Designing a minibinder against a DUF4276 family protein

A site that mixes exposed hydrophobic side chains with many charged ones poses an awkward problem: a binder has to cover the greasy patches without stranding the charges beside them away from water. The target here, a DUF4276 family protein from a Thermoprotei archaeon, presents such a surface, mostly helical and rich in arginine and lysine. The binder is a 74-residue minibinder with two helices. All the structures and binding effects that follow come from computation, not from experiment.

Target sequence: MSSIDRILILTEDTYGKVFFEKIVRKLKERGVLFRGRGIDVKSVSAKPCDAKLSRVLEQLSVPVPYKHNYYRIVVVMDGDGRPREVCEKIRFHVPYSCSGIVKIVVVDYELEEWICLCLGIRYSGKPSVELSRYLEAKRGIRYRKRYLPRFADELDIDVLLKKSESFRKFYNSLLVN

Starting binder: SDFLIEDEDERDRREVERFERAEKEFWARRSSASSAEEDESGSGSSSSSRWERFFDELVEAEAMFEAAEAAHHQ

A model of the two together, with the target as the first chain:
Amino acid sequence: MSSIDRILILTEDTYGKVFFEKIVRKLKERGVLFRGRGIDVKSVSAKPCDAKLSRVLEQLSVPVPYKHNYYRIVVVMDGDGRPREVCEKIRFHVPYSCSGIVKIVVVDYELEEWICLCLGIRYSGKPSVELSRYLEAKRGIRYRKRYLPRFADELDIDVLLKKSESFRKFYNSLLVN
Amino acid sequence: SDFLIEDEDERDRREVERFERAEKEFWARRSSASSAEEDESGSGSSSSSRWERFFDELVEAEAMFEAAEAAHHQ
Repeated sequence: MSSIDRILILTEDTYGKVFFEKIVRKLKERGVLFRGRGIDVKSVSAKPCDAKLSRVLEQLSVPVPYKHNYYRIVVVMDGDGRPREVCEKIRFHVPYSCSGIVKIVVVDYELEEWICLCLGIRYSGKPSVELSRYLEAKRGIRYRKRYLPRFADELDIDVLLKKSESFRKFYNSLLVN
Repeated sequence: SDFLIEDEDERDRREVERFERAEKEFWARRSSASSAEEDESGSGSSSSSRWERFFDELVEAEAMFEAAEAAHHQ
């Protein structure tokens, strides 16, 4: 029985799922990623310290005939201002059986920090709050989570590679070596 | 049901789909009504100019989303 070798991006919610699907498309269109590379994005409602994450990773690491074999699982989580602590909590829940295929990417606060970096918005706490204030000042609307995937279309990959350690780690996790 | 991988928030998924649909409908209407403004050369655009255009588009997409939500309550 054969399965298709694929990379999986595992994110916290549906907004993140659609966001990363668009980021992957953008990277393929720029020639950064091979267009034929199989990349799936899935979401799971699991906190970093939740045993549910262990079970999800165990399930995902098992090849499914005629469907997928995830030889790399990139776990992307919000750091909420404590990215090192969150990273260690995620690592604690990575089963030994799949540790060789799991890459952990923890953004400093939340994914919206990547938007703030592209816009030059400074944040000392939650980036989504500062982004909301920026949008309010510019157009009288507040930031809504439903906008996150649309922002992916406008992100500047080169700016993020320059300014964001977490984006560099995410980016590099998708490259074949 | 205890399938962790399928434990997605269905409400959030439907919201994303409805917002994307509203945005697509906005662009479809704009295309059929007027397209001359959309022919502006992008080679001279700064990143700041591109973001200002994006914010205009976001406002219109949100307005359409809110209108669709209001109609759904009818």

In the starting design, the binder's first helix lies against target Y15, V18 and R146. Its second helix lays W51, F54, F55, L58 and V59 across a patch that includes target L119, Y134, L135, I141, Y147 and F151. Around this patch, binder carboxylates pair with target K138, R139, R146 and R150. Mutations always refer to the binder, and each mutant is built on and compared with the current lead, initially this design.

With I5D, E20Y and D56E, predicted binding is essentially unchanged. Loop position 5 has no stable contact in either form. On the first helix, Y20 gives up the salt bridge that glutamate makes with target K22, and on the second, the longer E56 only grazes target R139 where aspartate pairs with it. Binder D9 meanwhile gains hydrogen bonds to target T14 and S43. Either these salt bridges are worth little or the new bonds offset them. The mutations are not kept.

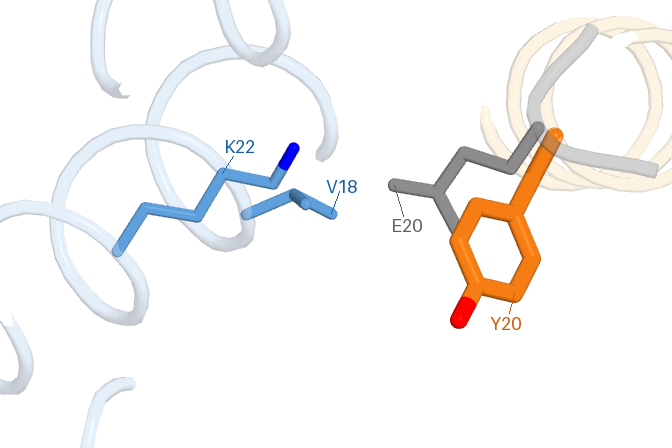
E20Y beside target V18 and K22, with the old side chain in gray, the new one in orange and target residues in blue. The close-ups each come from a single predicted structure, whose polar contacts are dashed; the description keeps to bonds found in a majority of the models.

The mutant F55Q, E57Y, E62Q, all on the second helix, ranks worse. Q55 still touches target L135 and R139 but loses the phenylalanine's packing against L119, Y134 and F151. Y57 cannot replace the salt bridge to target R150. Q62 leaves target R146 and Y147 for I141 and the backbone of G140 and R142, and binder D12 loses its hydrogen bond to target Y15. Putting an amide on a hydrophobic patch and removing charge pairs could both be costly, but their shares cannot be separated.

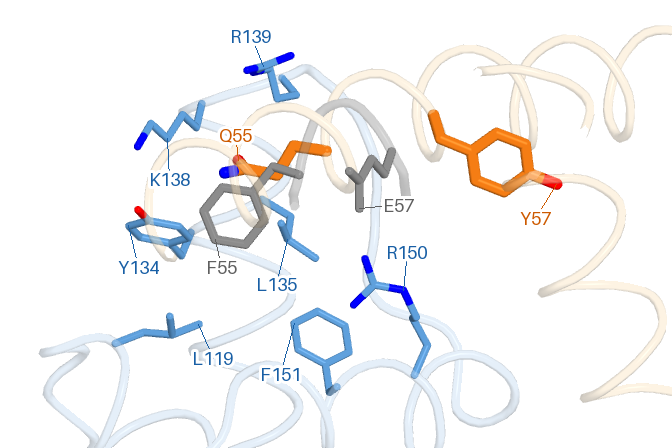
F55Q and E57Y, with target L119, Y134, L135, K138, R139, R150 and F151.

S35L is predicted to be harmless. This first-helix position makes no lasting contact as serine or leucine, so the added hydrophobic surface has nothing on the target to cover. Binder L4 slips off target V56 without evident cost, and the current lead stays.

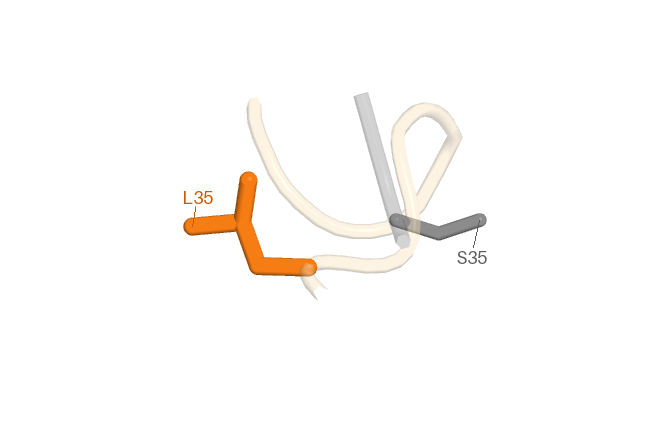
S35L, with the old binder laid onto the new pose and no target residue near enough to draw.

Combining E15M, W51E and F55W reduces predicted binding. M15, on the first helix, still packs against target R146 but loses the salt bridge to it and the hydrogen bond to target Y15. E51 trades the tryptophan's packing on target L119, F151 and E154 for a hydrogen bond to Y134, bringing a negative charge to a largely nonpolar spot. W55 keeps all the phenylalanine's partners and adds target K138, yet that broader coverage does not rescue the combination.

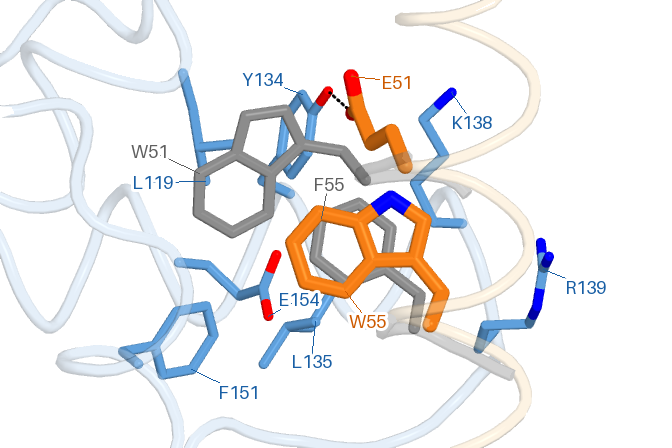
F55W and W51E, with target L119, Y134, L135, K138, R139, F151 and E154.

R50Y, F55I and F65W together underperform in silico. Y50 hydrogen-bonds to target E154 and packs against it, but no longer offers an opposite charge. The β-branched I55 reaches only target L135 and R139, and nearby binder E52 loses its backbone hydrogen bond to R139. Farther along the second helix, W65 rests on target R146 as phenylalanine does. The lost charge pair or a poorer local fit could be responsible.

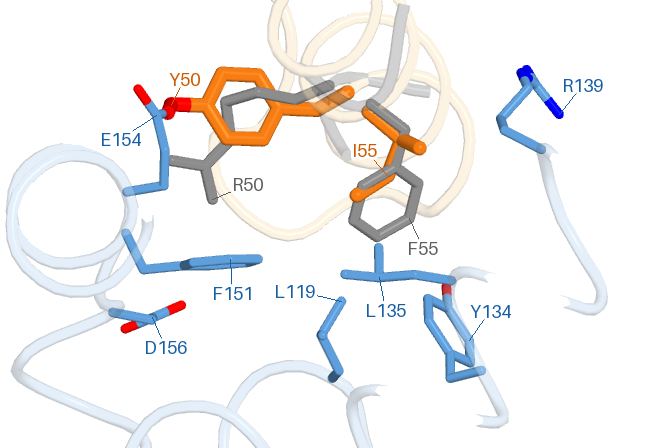
F55I and R50Y, with target L119, Y134, L135, R139, F151, E154 and D156.

For D12A, F55L and F65Y, predicted binding is improved, and this mutant becomes the current lead. A12, on the first helix, keeps the packing against target Y15 without the hydrogen bond. L55 withdraws from target L119, Y134, L135 and F151 and lies against K138 and R139. Y65 stays on target R146, and binder L4 leaves target V56. These contacts, mostly losses, do not explain the gain. Alanine and leucine both favor helices, and A12 spares a carboxylate from partial burial, but no mutation can be credited alone. Evidently position 55 does not need an aromatic ring.

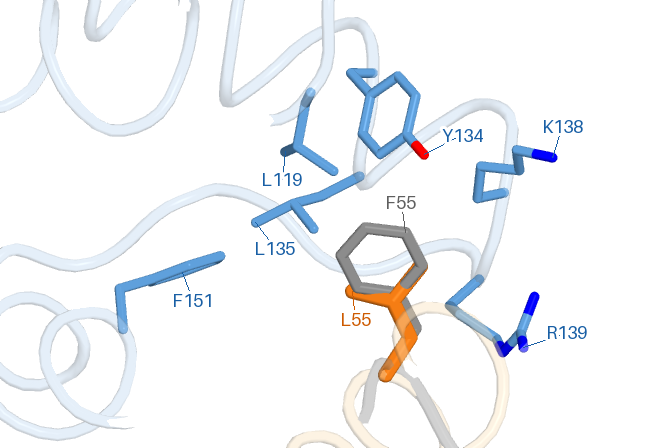
F55L, with target L119, Y134, L135, K138, R139 and F151.

H72A ranks level with the current lead and is not adopted. The position is near the binder's C-terminus, and neither histidine nor alanine holds a contact with the target, so there is little to gain or lose.

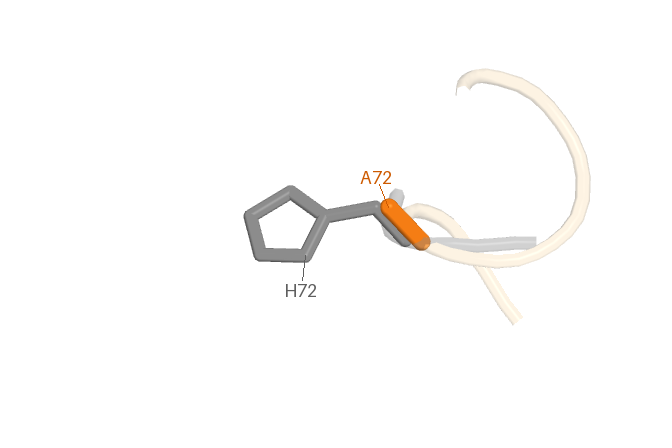
H72A, with no target residue close enough to be drawn.

W51V, too, leaves predicted binding about where it was. Valine keeps the contact with target L119 but cannot span to F151 and E154 as tryptophan does. Binder L55 now reaches target Y134 and binder D9 bonds to target T14 and S43, while binder I5 loses target L60. A smaller hydrophobic residue is therefore tolerated here, perhaps because its neighbor adjusts. The current lead retains W51.

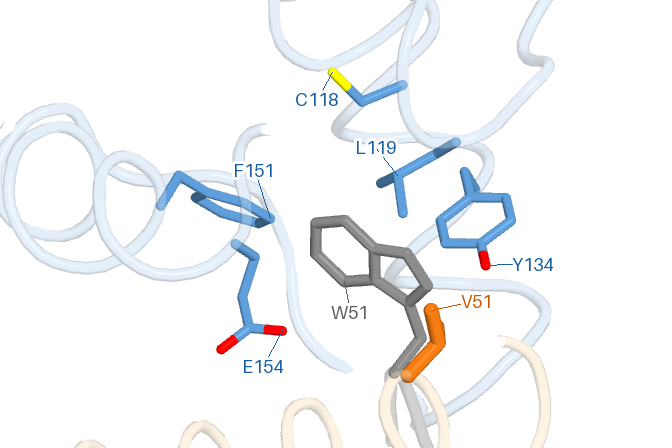
W51V, with target C118, L119, Y134, F151 and E154.

The set R13Q, V16T and F54M is predicted to be harmful. On the first helix, Q13 packs against target T14 just as arginine does, while the more polar T16 keeps target V18 but loses Y15. M54 preserves the phenylalanine's contacts with target R150, F151 and E154, and binder R50 adds packing on E154. The lost contact with the tyrosine is a possible cause, but such modest changes do not clearly account for the drop.

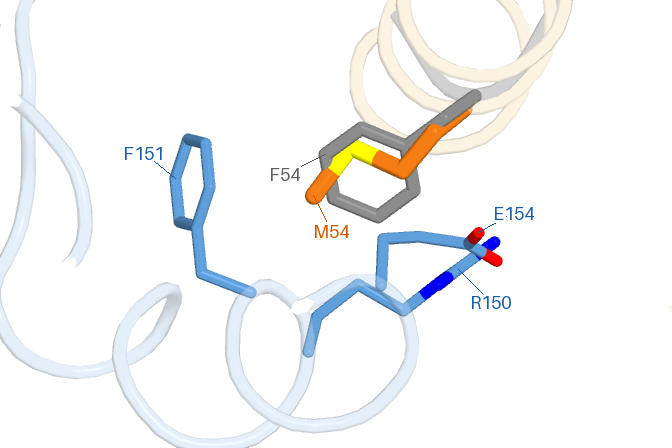
F54M, with target R150, F151 and E154.

When V16T and F54M come with W51A, the mutant ranks far worse. A51 makes no stable contact, and the binder shifts on the target. T16 moves from target Y15 and V18 to P149, M54 loses target R150, and binder E15 and F19 lose their salt bridge and packing, respectively, with target R146. New contacts from binder I5 and D9 do not compensate. Since valine is tolerated at 51, a reasonable inference is that alanine is too small to hold target L119, at least with the neighboring F54 also changed.

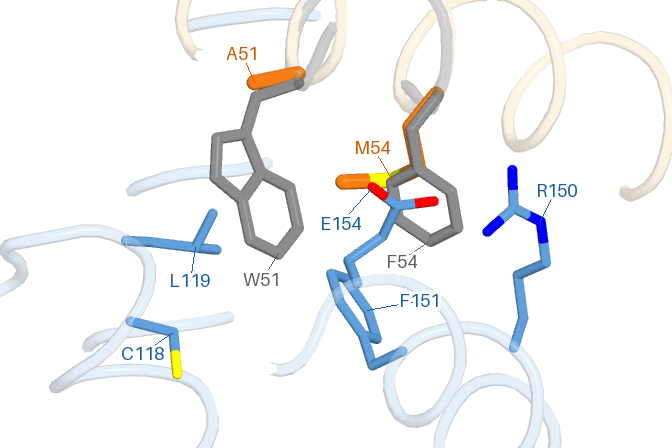
F54M and W51A, with target C118, L119, R150, F151 and E154.

E15I, L58Y and E62Y sharply reduce predicted binding. No reliable pose emerges, so only the old contacts can guide us. In the current lead, E15 and E62 converge on target R146 from different helices and hydrogen-bond to target Y15 and Y147, respectively. L58 sits against target I141, Y147 and F151. The mutant removes both carboxylates and puts a bulky, hydroxyl-bearing ring in that hydrophobic site, and either change could plausibly unseat the binder.

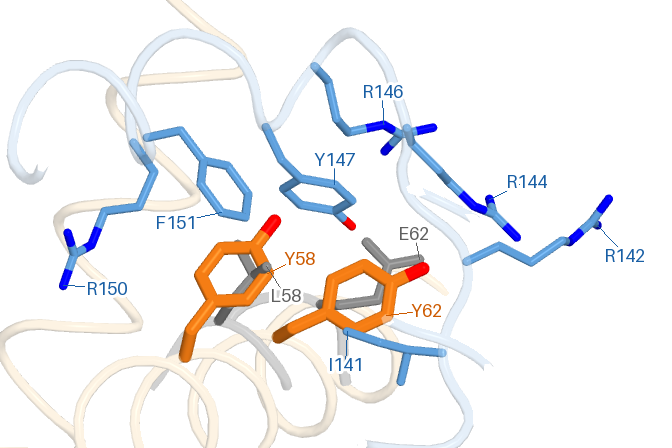
L58Y and E62Y, with target I141, R142, R144, R146, Y147, R150 and F151.

A61I outperforms the current lead in silico and replaces it. Alanine at this second-helix position has no steady contact, whereas isoleucine just brushes target R150. Elsewhere, binder D9 gains a hydrogen bond to target T14, and binder E23 comes close to the like-charged target D153. The gain belongs to this single mutation, although the contacts explain it poorly. The larger side chain may help fill the edge of the interface beside the arginine.

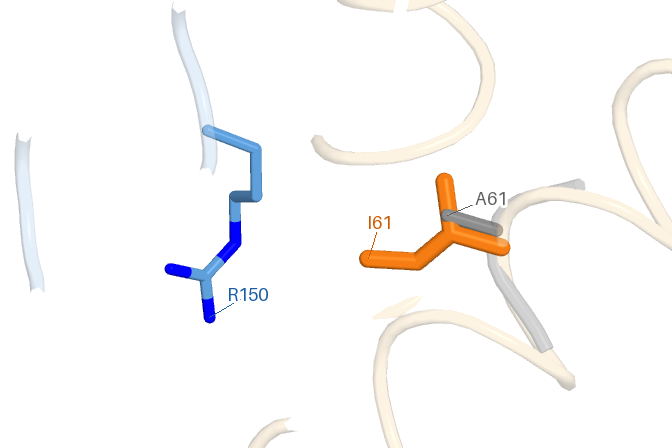
A61I next to target R150.

With D39P, E57Q and H73A, predicted binding holds steady. Position 39 in the connecting loop and position 73 near the C-terminus stay clear of the target before and after. Q57 converts the salt bridge with target R150 into a hydrogen bond, suggesting that a neutral polar partner suffices here, perhaps because binder E23 also pairs with that arginine in the current lead. None of these mutations is carried forward.

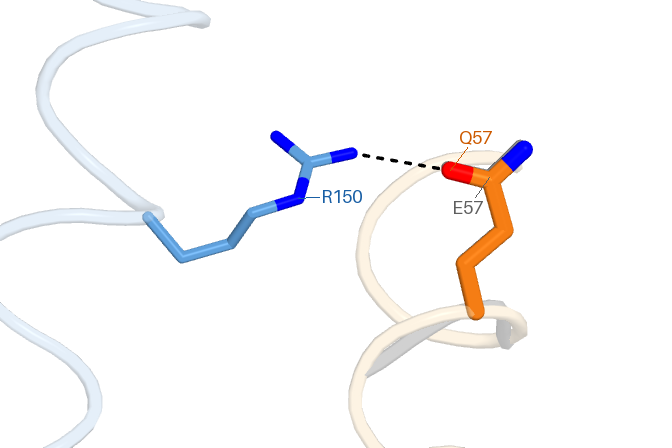
E57Q next to target R150.

F3S, F19V and L58F are predicted to be very harmful as a group. S3, in the N-terminal loop, loses the packing on target Q59. V19, on the first helix, keeps target R146 but no longer reaches Y147. F58 retains the leucine's partners and adds target R150, yet binder V59 loses target I141, binder L55 loses target K138, and the salt bridge from binder E15 to target R146 breaks. An oversized ring at 58 may pry the helix away, which would also fit the L58Y mutant, though neither substitution is tested alone.

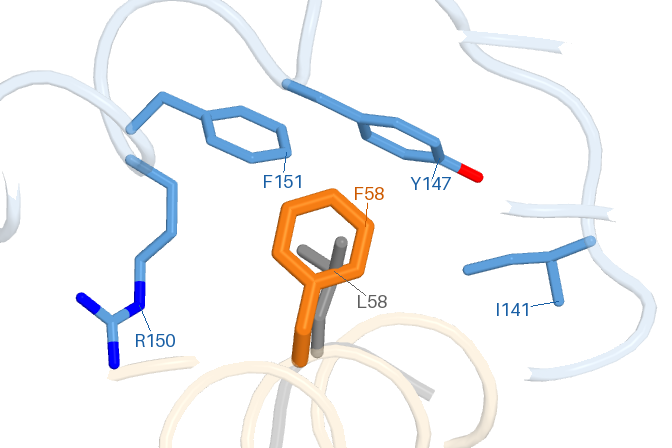
L58F, with target I141, Y147, R150 and F151.

The combination V16T, D39P and F54M ranks about the same as the current lead, which stays in place. T16 keeps target T14 but loses Y15 and V18, P39 makes no contact, and M54 again matches the phenylalanine's partners. Binder L55 exchanges target K138 for F151. So V16T and F54M can be tolerated together, which points toward R13Q and W51A in the earlier losses. The background now includes A61I, however, so the comparison is imperfect.

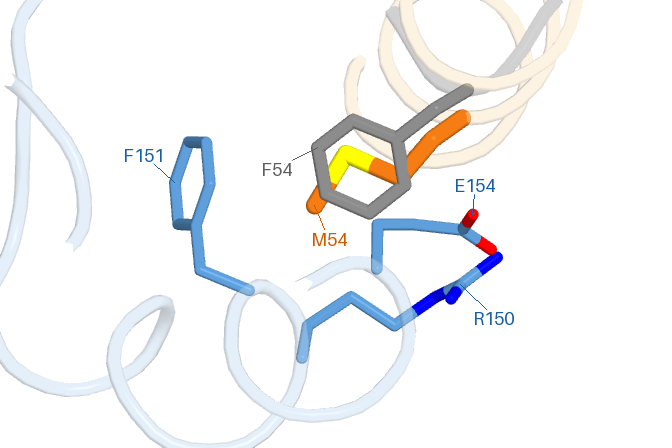
F54M beside target R150, F151 and E154.

I5N, W51L and F54M together rank worse. Where isoleucine only skims target V44 and S45, N5 packs along S43 to S45 and hydrogen-bonds to the backbone of that strand. L51 touches target C118, L119 and E154 but misses F151, while M54 keeps the usual contacts. Binder F3, E20 and E23 gain contacts, but D9 loses its hydrogen bonds to target T14 and V16 leaves target V18. Since W51V and F54M are each tolerated elsewhere, the cost may come from disturbing the first helix or from removing both aromatic rings at once.

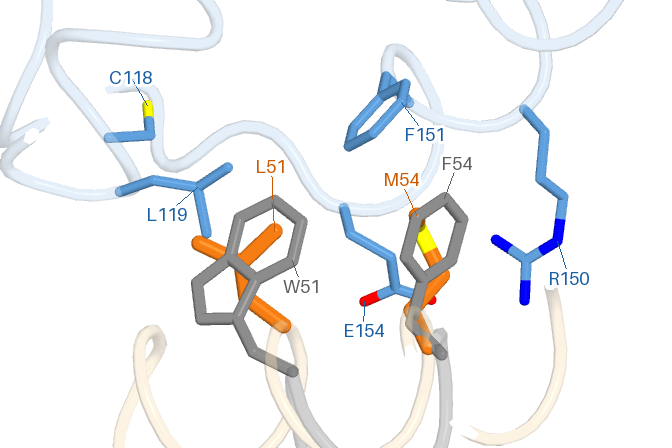
W51L and F54M, with target C118, L119, R150, F151 and E154.

The best design overall carries D12A, F55L, A61I and F65Y. It ranks far better than the starting design, and its interface is predicted with confidence.

Final binder: SDFLIEDEDERARREVERFERAEKEFWARRSSASSAEEDESGSGSSSSSRWERFLDELVEIEAMYEAAEAAHHQ

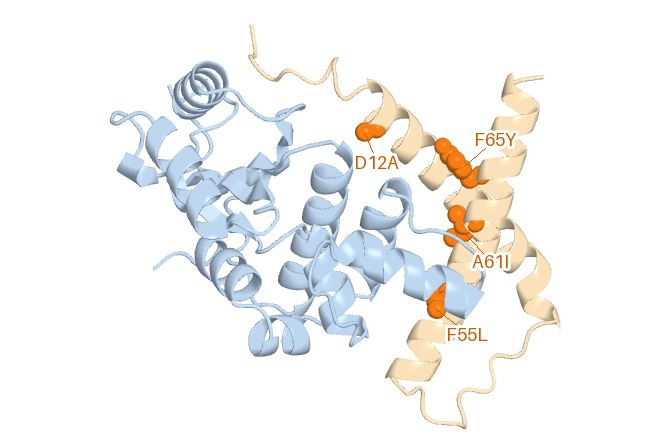
The whole final complex, with the target in pale blue, the binder in pale orange and the side chains that differ from the start as orange spheres.

For this target, the predictions favor a well-fitted hydrophobic stripe on the binder's second helix. Position 51 should be large enough to reach target L119, as tryptophan and valine are, and position 54 can be phenylalanine or, in some settings, methionine against target F151. The favored aliphatic set is L55 along target K138 and R139, L58 and V59 against target I141, and I61 beside target R150. Binder F19 and Y65 supply rings against target R146, and A12 and V16 cover target Y15.

Around that stripe, the predictions favor keeping binder E15 and E62 on target R146, E52 on target K138 and R139, and R50 on target E154, although none of these pairs is tested in isolation. Binder positions 20, 56 and 57 appear more forgiving, and changes at 35, 39, 72 and 73 offer no predicted gain. The changes to avoid, all seen in combinations that rank worse, are aromatic rings at 58, alanine or glutamate at 51, shrinking F19, and removing the carboxylates that flank target R146.